# Side-Chain Preferences of a Nanobody Modelled Against YaaA

The target is the S4 domain-containing protein YaaA from Bacilli: MADTVKINSEYVTLGQFLQMVDVVSTGGMAKAFLSEHPIYINGEQDNRRGRKLRNGDIVLIPGKGKLKIEQD

The starting nanobody, numbered sequentially along its chain, is: QVQLQESGGGLVQAGGSLRLSCAASGFLSGINMTGWYRQAPGKEREFVAAIWDDGDTSYADSVKGRFTISRDNAKNTVYLQMNSLKPEDTAVYYCAARRMYGSRVYEYWGQGTQVTVSS

In silico complex, binder last:
């Protein structure tokens, strides 16, 4: 997909986001992925599965690339 | 393999402005983000602003509307324009760049430049 991921809510969690972008298939796989790979949000590492991602946030997922959050 | 040199720090009165520069040299291919971080005495280093290779920008909430990050690709230099400075902006400001190889992320840091905002 392009660099943008659309959400229809105020936020999604990082764990939900990983499923939305097909990095993992389940919440359990999200936990495992986050234990193994550093995630960067707006320039800071943040691997918390519950980290809220909002309109304008930029997420770097090693191996997947850079993705920008847009709220509908 | 990447060298970052900050400049432009100094002493300024509250309400004033400064422009920081971060000149990059070395092997720059693959750098996908350059950003600014700051550390005040006794505090953890915190994110300030970033610019990505496609021109997207990110800002910490505490600086939105006051700081602007920009890039001059011809000079391999990233700038931080800091307006409406407050005493709480006092910190050492660090430039950092990130490169991604596969699933690995490499970070490169400058030495820092002091910004002091007096009341």
């Amino acid at each position: 997909m392009a660099d943008t991921v659309k959400i229809n809510s105020e936020y999604v969690t990082l764990g939900q986001f990983l499923q939305m972008v097909d990095v993992v298939s389940t919440g359990g796989m999200a936990k495992a992925f986050l234990s193994e790979h550093p995630i960067y949000i707006n320039g800071e590492q943040d691997n918390r599965r519950g980290r809220k991602l909002r309109n304008g946030d930029i997420v770097l997922i090693p191996g997947k690339g850079k993705l920008k959050i847009e709220q509908d | 393999q990447v060298q970052l040199q900050e400049s432009g720090g100094g002493l300024v009165q509250a309400g004033g402005s400064l422009r920081l520069s971060c000149a990059a040299s070395g092997f720059l291919s693959g750098i996908n983000m350059t950003g600014w971080y700051r550390q005040a005495p006794g505090k953890e280093r915190e994110f300030v602003a970033a610019i990505w290779d496609d021109g997207d920008t990110s800002y910490a909430d505490s600086v939105k509307g006051r700081f602007t990050i920009s890039r001059d690709n011809a000079k391999n230099t990233v700038y931080l324009q800091m307006n409406s400075l407050k005493p709480e902006d006092t910190a050492v400001y660090y430039c950092a760049a990130r490169r991604m190889y596969g699933s690995r992320v490499y970070e490169y840091w400058g030495q820092g430049t002091q910004v002091t905002v007096s009341s």

All structures and changes in binding described here are computational predictions, and none is confirmed by measurement.

## 1. G102L

The first mutant places leucine at G102 in the binder's CDR3, where glycine makes a backbone-to-backbone hydrogen bond with target G63. Under G102L, predicted affinity holds steady. Leucine finds no lasting contact, which suggests that the hydrogen bond is dispensable. The starting design remains the template, the best sequence so far and the basis for the next swap.

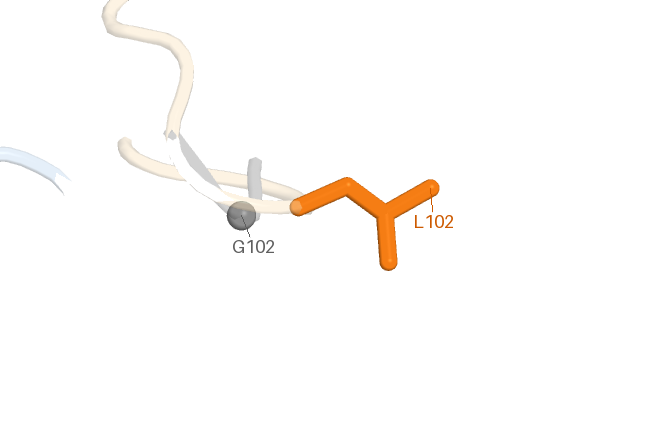
G102L, with the old residue in gray and the new in orange; target residues, blue in other close-ups, are too distant to be drawn. The close-ups each come from a single predicted structure, whose polar contacts are dashed; some don't hold up in repeat predictions, and the text doesn't count them.

## 2. S103L

Binder S103, also in CDR3, only grazes target P62 and G63. Benchmarked against the template, the S103L mutant ranks higher for predicted binding. Leucine rests against target H37, probably burying surface that serine cannot reach. Elsewhere, binder W52, D54 and V105 gain packing against target N42, K66 and P38 respectively, while binder D56 loses its salt bridge to target K68. The swap is carried forward.

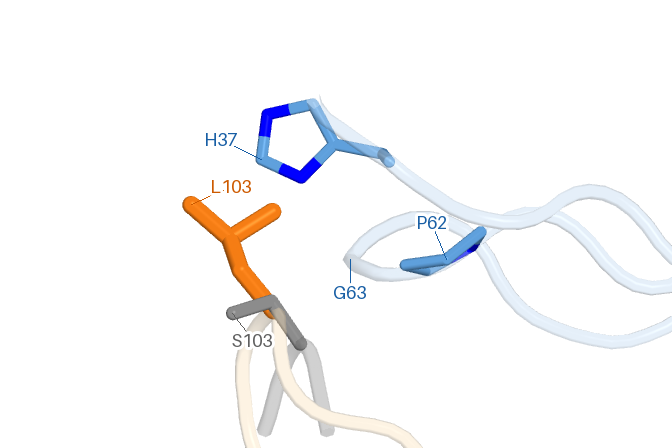
S103L beside target H37, P62 and G63.

## 3. M100F

In CDR3, binder M100 lies against target L60, P62 and G65. With M100F, the binder is predicted to grip the target less well. The ring keeps target L60 and reaches Y40 but gives up P62 and G65, and binder D54 stops packing against target K66. Flexible methionine seems to follow this surface better than a rigid ring, and it is retained.

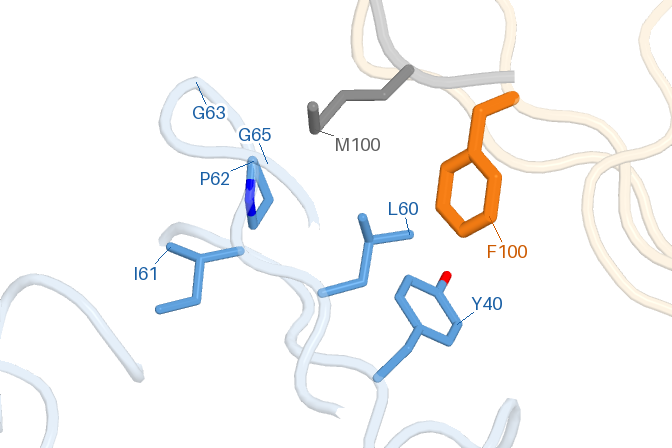
M100F among target Y40, L60, P62 and G65.

## 4. L103P

This swap puts proline in place of binder L103, the CDR3 contact with target H37. Modelled binding goes down. Proline merely brushes target P62 and G63, and the packing gained earlier by binder D54 and V105 disappears. Like serine, it is probably too short to reach the histidine. Leucine stays.

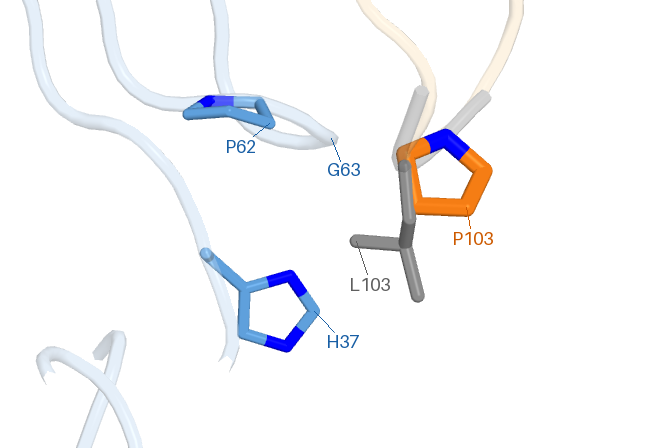
L103P near target H37, P62 and G63.

## 5. M100D

Aspartate replaces binder M100, which covers target L60, P62 and G65. Introduced into the template, M100D is a large setback for predicted binding and is dropped. No reliable arrangement of the complex emerges. A short, charged side chain presumably pays to shed water against this nonpolar patch, which phenylalanine could at least partly cover.

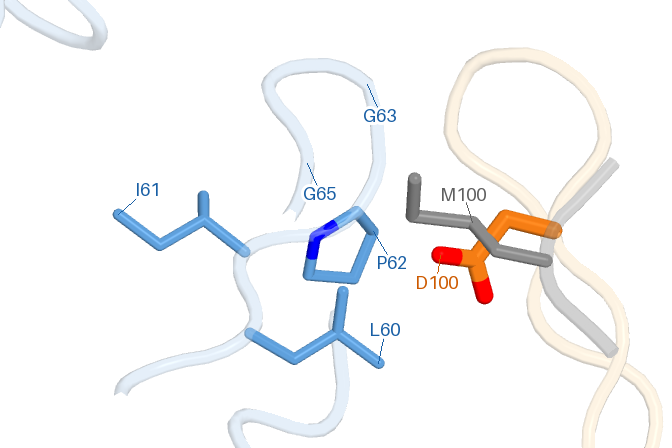
M100D with target L60, I61, P62, G63 and G65.

## 6. W52E

In CDR2, binder W52 spreads across target N42, I58, L60 and K66. Under W52E, computed affinity falls sharply, so the template is unchanged. The mutant cannot be placed on the target with confidence. Although glutamate might pair with the lysine, that seems poor compensation for removing an aromatic ring from the hydrophobic strand residues.

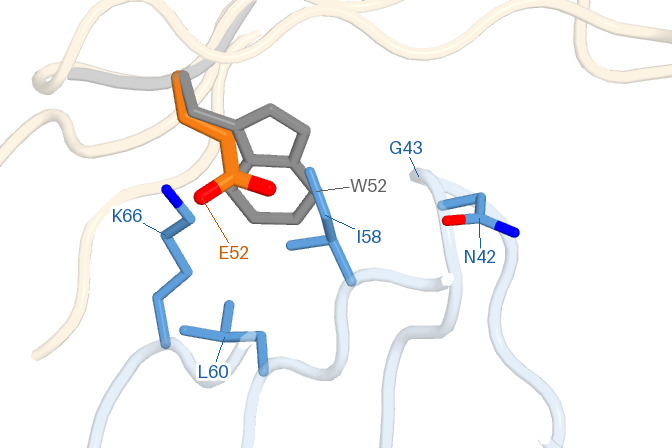
W52E, laid onto the template's pose, with target N42, I58, L60 and K66.

## 7. R98I

Binder R98, early in CDR3, leans on target Y40 and hydrogen-bonds to the backbone of target G43. Compared with the template, R98I ranks higher for predicted binding. Isoleucine keeps the tyrosine contact without the hydrogen bond, while binder M33 gains contact with target G43, and binder M100 with target I61. A compact hydrophobic residue may let its neighbours settle closer. This mutant becomes the template.

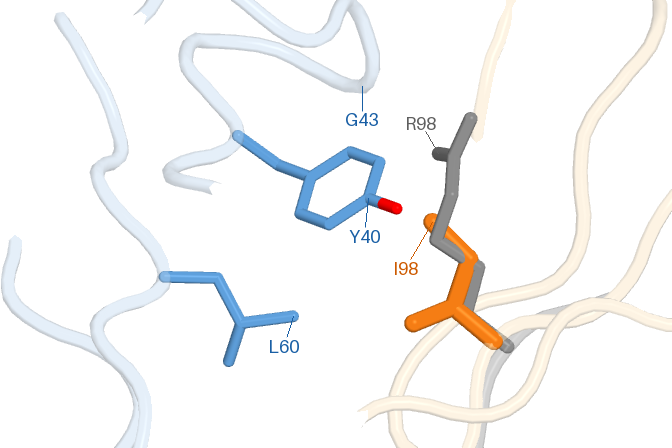
R98I beside target Y40, G43 and L60.

## 8. D54L

Binder D54 in CDR2 lies against target K66, forms a salt bridge with it, and hydrogen-bonds to the backbone of target A2. With D54L, the modelled grip is weaker. Leucine touches target M1 and A2 instead. Binder D53 picks up a salt bridge to the lysine, while binder D56 loses its packing there. The new contacts apparently do not repay the loss, and aspartate is kept.

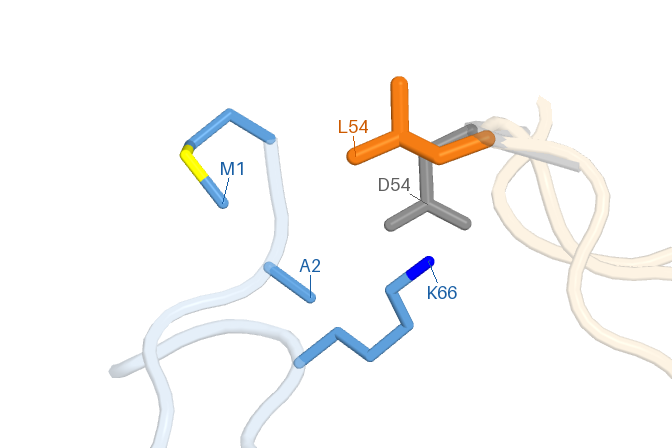
D54L with target M1, A2 and K66.

## 9. A50K

Binder A50, at the start of CDR2, makes only glancing contact with target G43. With A50K, predicted binding drops steeply, and the swap is set aside. There is no dependable model of the new contacts, but a long, charged side chain plausibly lacks room so close to the target's loop.

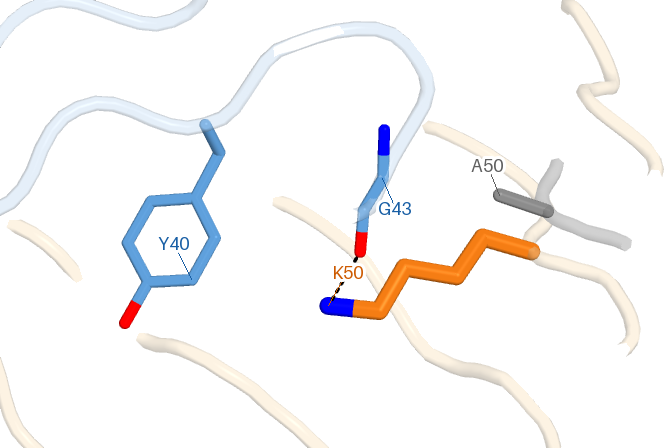
A50K near target Y40 and G43.

## 10. I98T

Threonine replaces binder I98, which sits against target Y40. In this template, I98T is a major setback for computed binding, and the binder's position becomes uncertain. Threonine is branched like isoleucine but smaller and more polar. Both isoleucine and arginine offer the tyrosine more hydrocarbon surface, which may be what matters. Isoleucine remains.

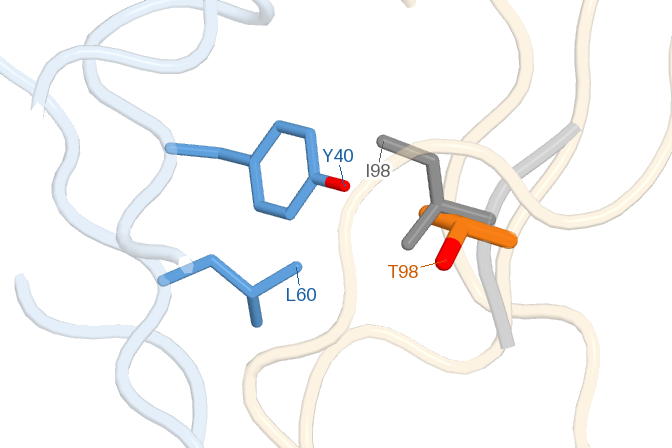
I98T, laid onto the template's pose, with target Y40 and L60.

## 11. E107M

Late in CDR3, binder E107 both touches target Y40 and hydrogen-bonds to it. Under E107M, expected affinity is essentially unchanged, and the template stands. Methionine scarcely reaches the tyrosine, and binder M100 loses contact with target I61. The glutamate's hydrogen bond may be worth little because water can substitute for it.

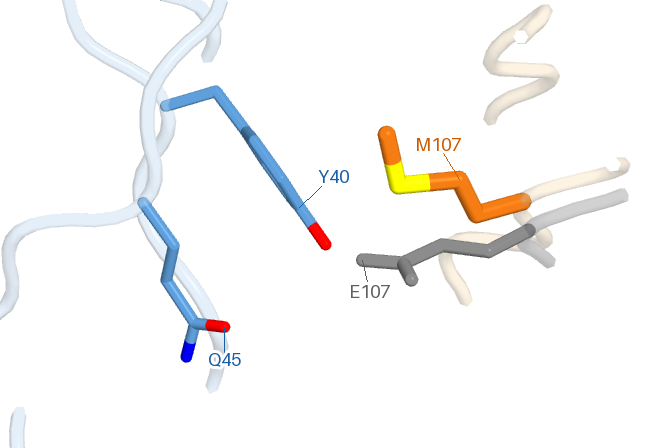
E107M beside target Y40 and Q45.

## 12. E107V

Valine is next to replace binder E107, the hydrogen-bond partner of target Y40. Set against the template, E107V ranks about equally for predicted binding and is not adopted. Again the tyrosine contact becomes marginal, and binder M100 parts from target I61. Similar outcomes with such different side chains suggest a tolerant position.

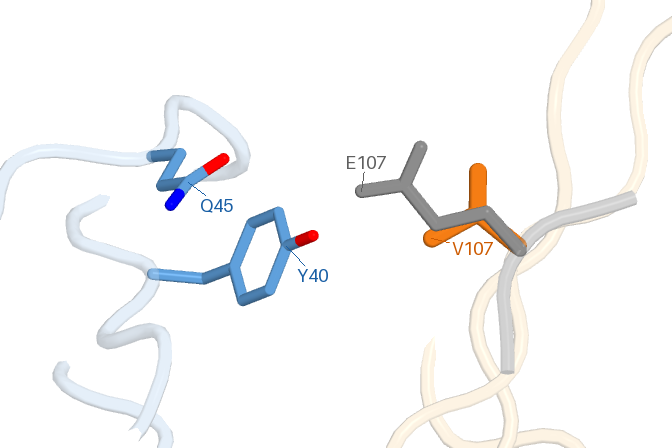
E107V beside target Y40 and Q45.

## 13. D54I

This swap puts isoleucine at binder D54, which engages target K66 and the backbone of A2. With D54I, the binder is predicted to hold the target less tightly, so aspartate stays. Isoleucine meets target M1 and A2. Binder D53 again pairs with target K66, but binder D56 loses both its packing and its salt bridge there. Together with D54L, this points to a preference for negative charge over hydrophobic bulk.

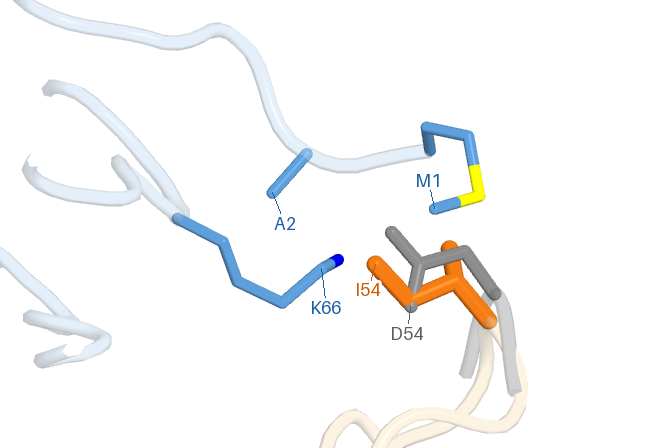
D54I with target M1, A2 and K66.

## 14. D56F

Binder D56 in CDR2 contacts target I58 and K66, forming a salt bridge with the latter. With D56F, computed binding goes down, and the template is kept. Phenylalanine lies against target I58 and K68, while binder D53 bridges to target K66. The original charge pair seems more valuable than anything the ring adds.

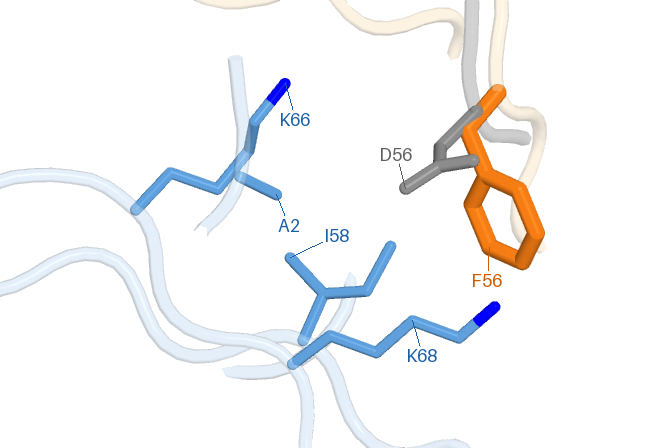
D56F among target A2, I58, K66 and K68.

## 15. W52Y

Tyrosine replaces binder W52, the CDR2 ring covering target N42, I58, L60 and K66. Introduced here, W52Y is an improvement for predicted binding and enters the template. Tyrosine gives up target N42, keeps the other contacts and hydrogen-bonds to the backbone of target G43. Binder M100 also gains contact with target Y40. The likely advantage is a polar anchor added to largely preserved aromatic packing.

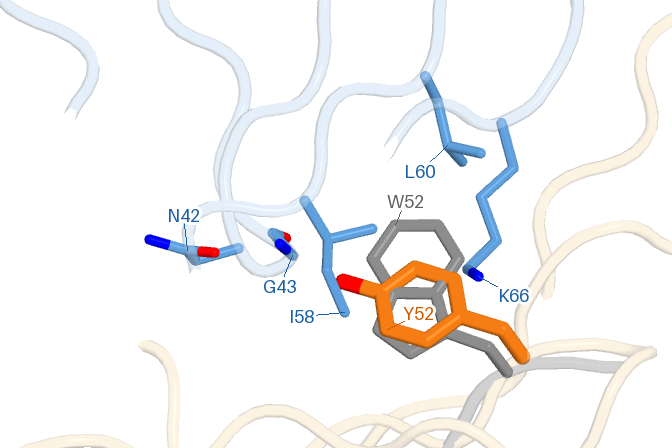
W52Y with target N42, G43, I58, L60 and K66.

## 16. Y52R

Arginine replaces binder Y52, which bonds to the target's G43 backbone and rests on its I58, L60 and K66. Under Y52R, predicted affinity falls a long way, and no trustworthy complex is obtained. Arginine lacks the aromatic ring and may repel the target lysine. Since glutamate also fares badly here, loss of the ring is the more likely common cause. Tyrosine is retained.

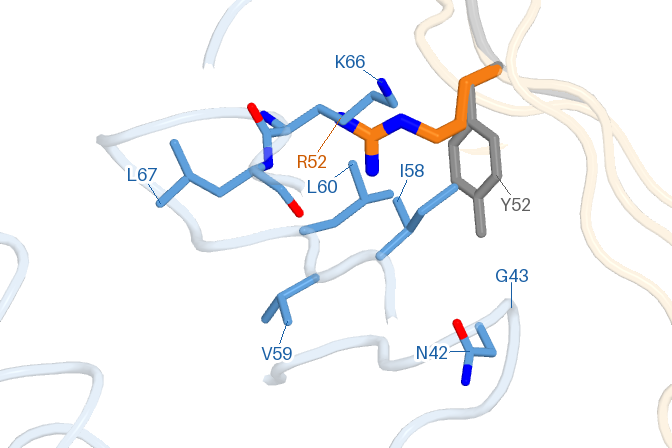
Y52R, laid onto the template's pose, with target G43, I58, L60 and K66.

## What the Target Asks of a Binder

The best design combines S103L, R98I and W52Y and ranks far above the start for predicted binding: QVQLQESGGGLVQAGGSLRLSCAASGFLSGINMTGWYRQAPGKEREFVAAIYDDGDTSYADSVKGRFTISRDNAKNTVYLQMNSLKPEDTAVYYCAAIRMYGLRVYEYWGQGTQVTVSS

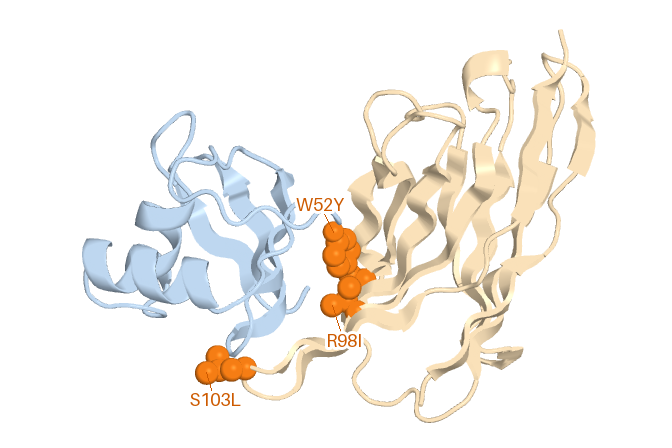
The final complex, with the target pale blue, the binder pale orange and the side chains that differ from the start as orange spheres.

In this confidently modelled interface, CDR3 supplies much of the nonpolar contact. The predictions favor isoleucine at binder position 98 against target Y40, flexible methionine at 100 across target Y40, L60, I61 and P62, and leucine at 103 against target F33, H37 and P62.

In CDR2, they favor an aromatic residue at 52 over target I58, L60 and K66, preferably tyrosine, which also bonds to the target's G43 backbone. Aspartates are preferred at 54 and 56, both paired with target K66. Binder N32, M33, Y37, F47, S58 and V105 also contact the target, but their preferences are untested.

The predictions argue against charged residues at binder position 52, lysine in place of the small A50, and aspartate or a rigid ring at 100. They also disfavor threonine at 98, short side chains at 103, and hydrophobic replacements at 54 or 56. Positions 102 and 107 tolerate the swaps tried despite losing hydrogen bonds, so a contact seen in a model need not contribute much to predicted affinity.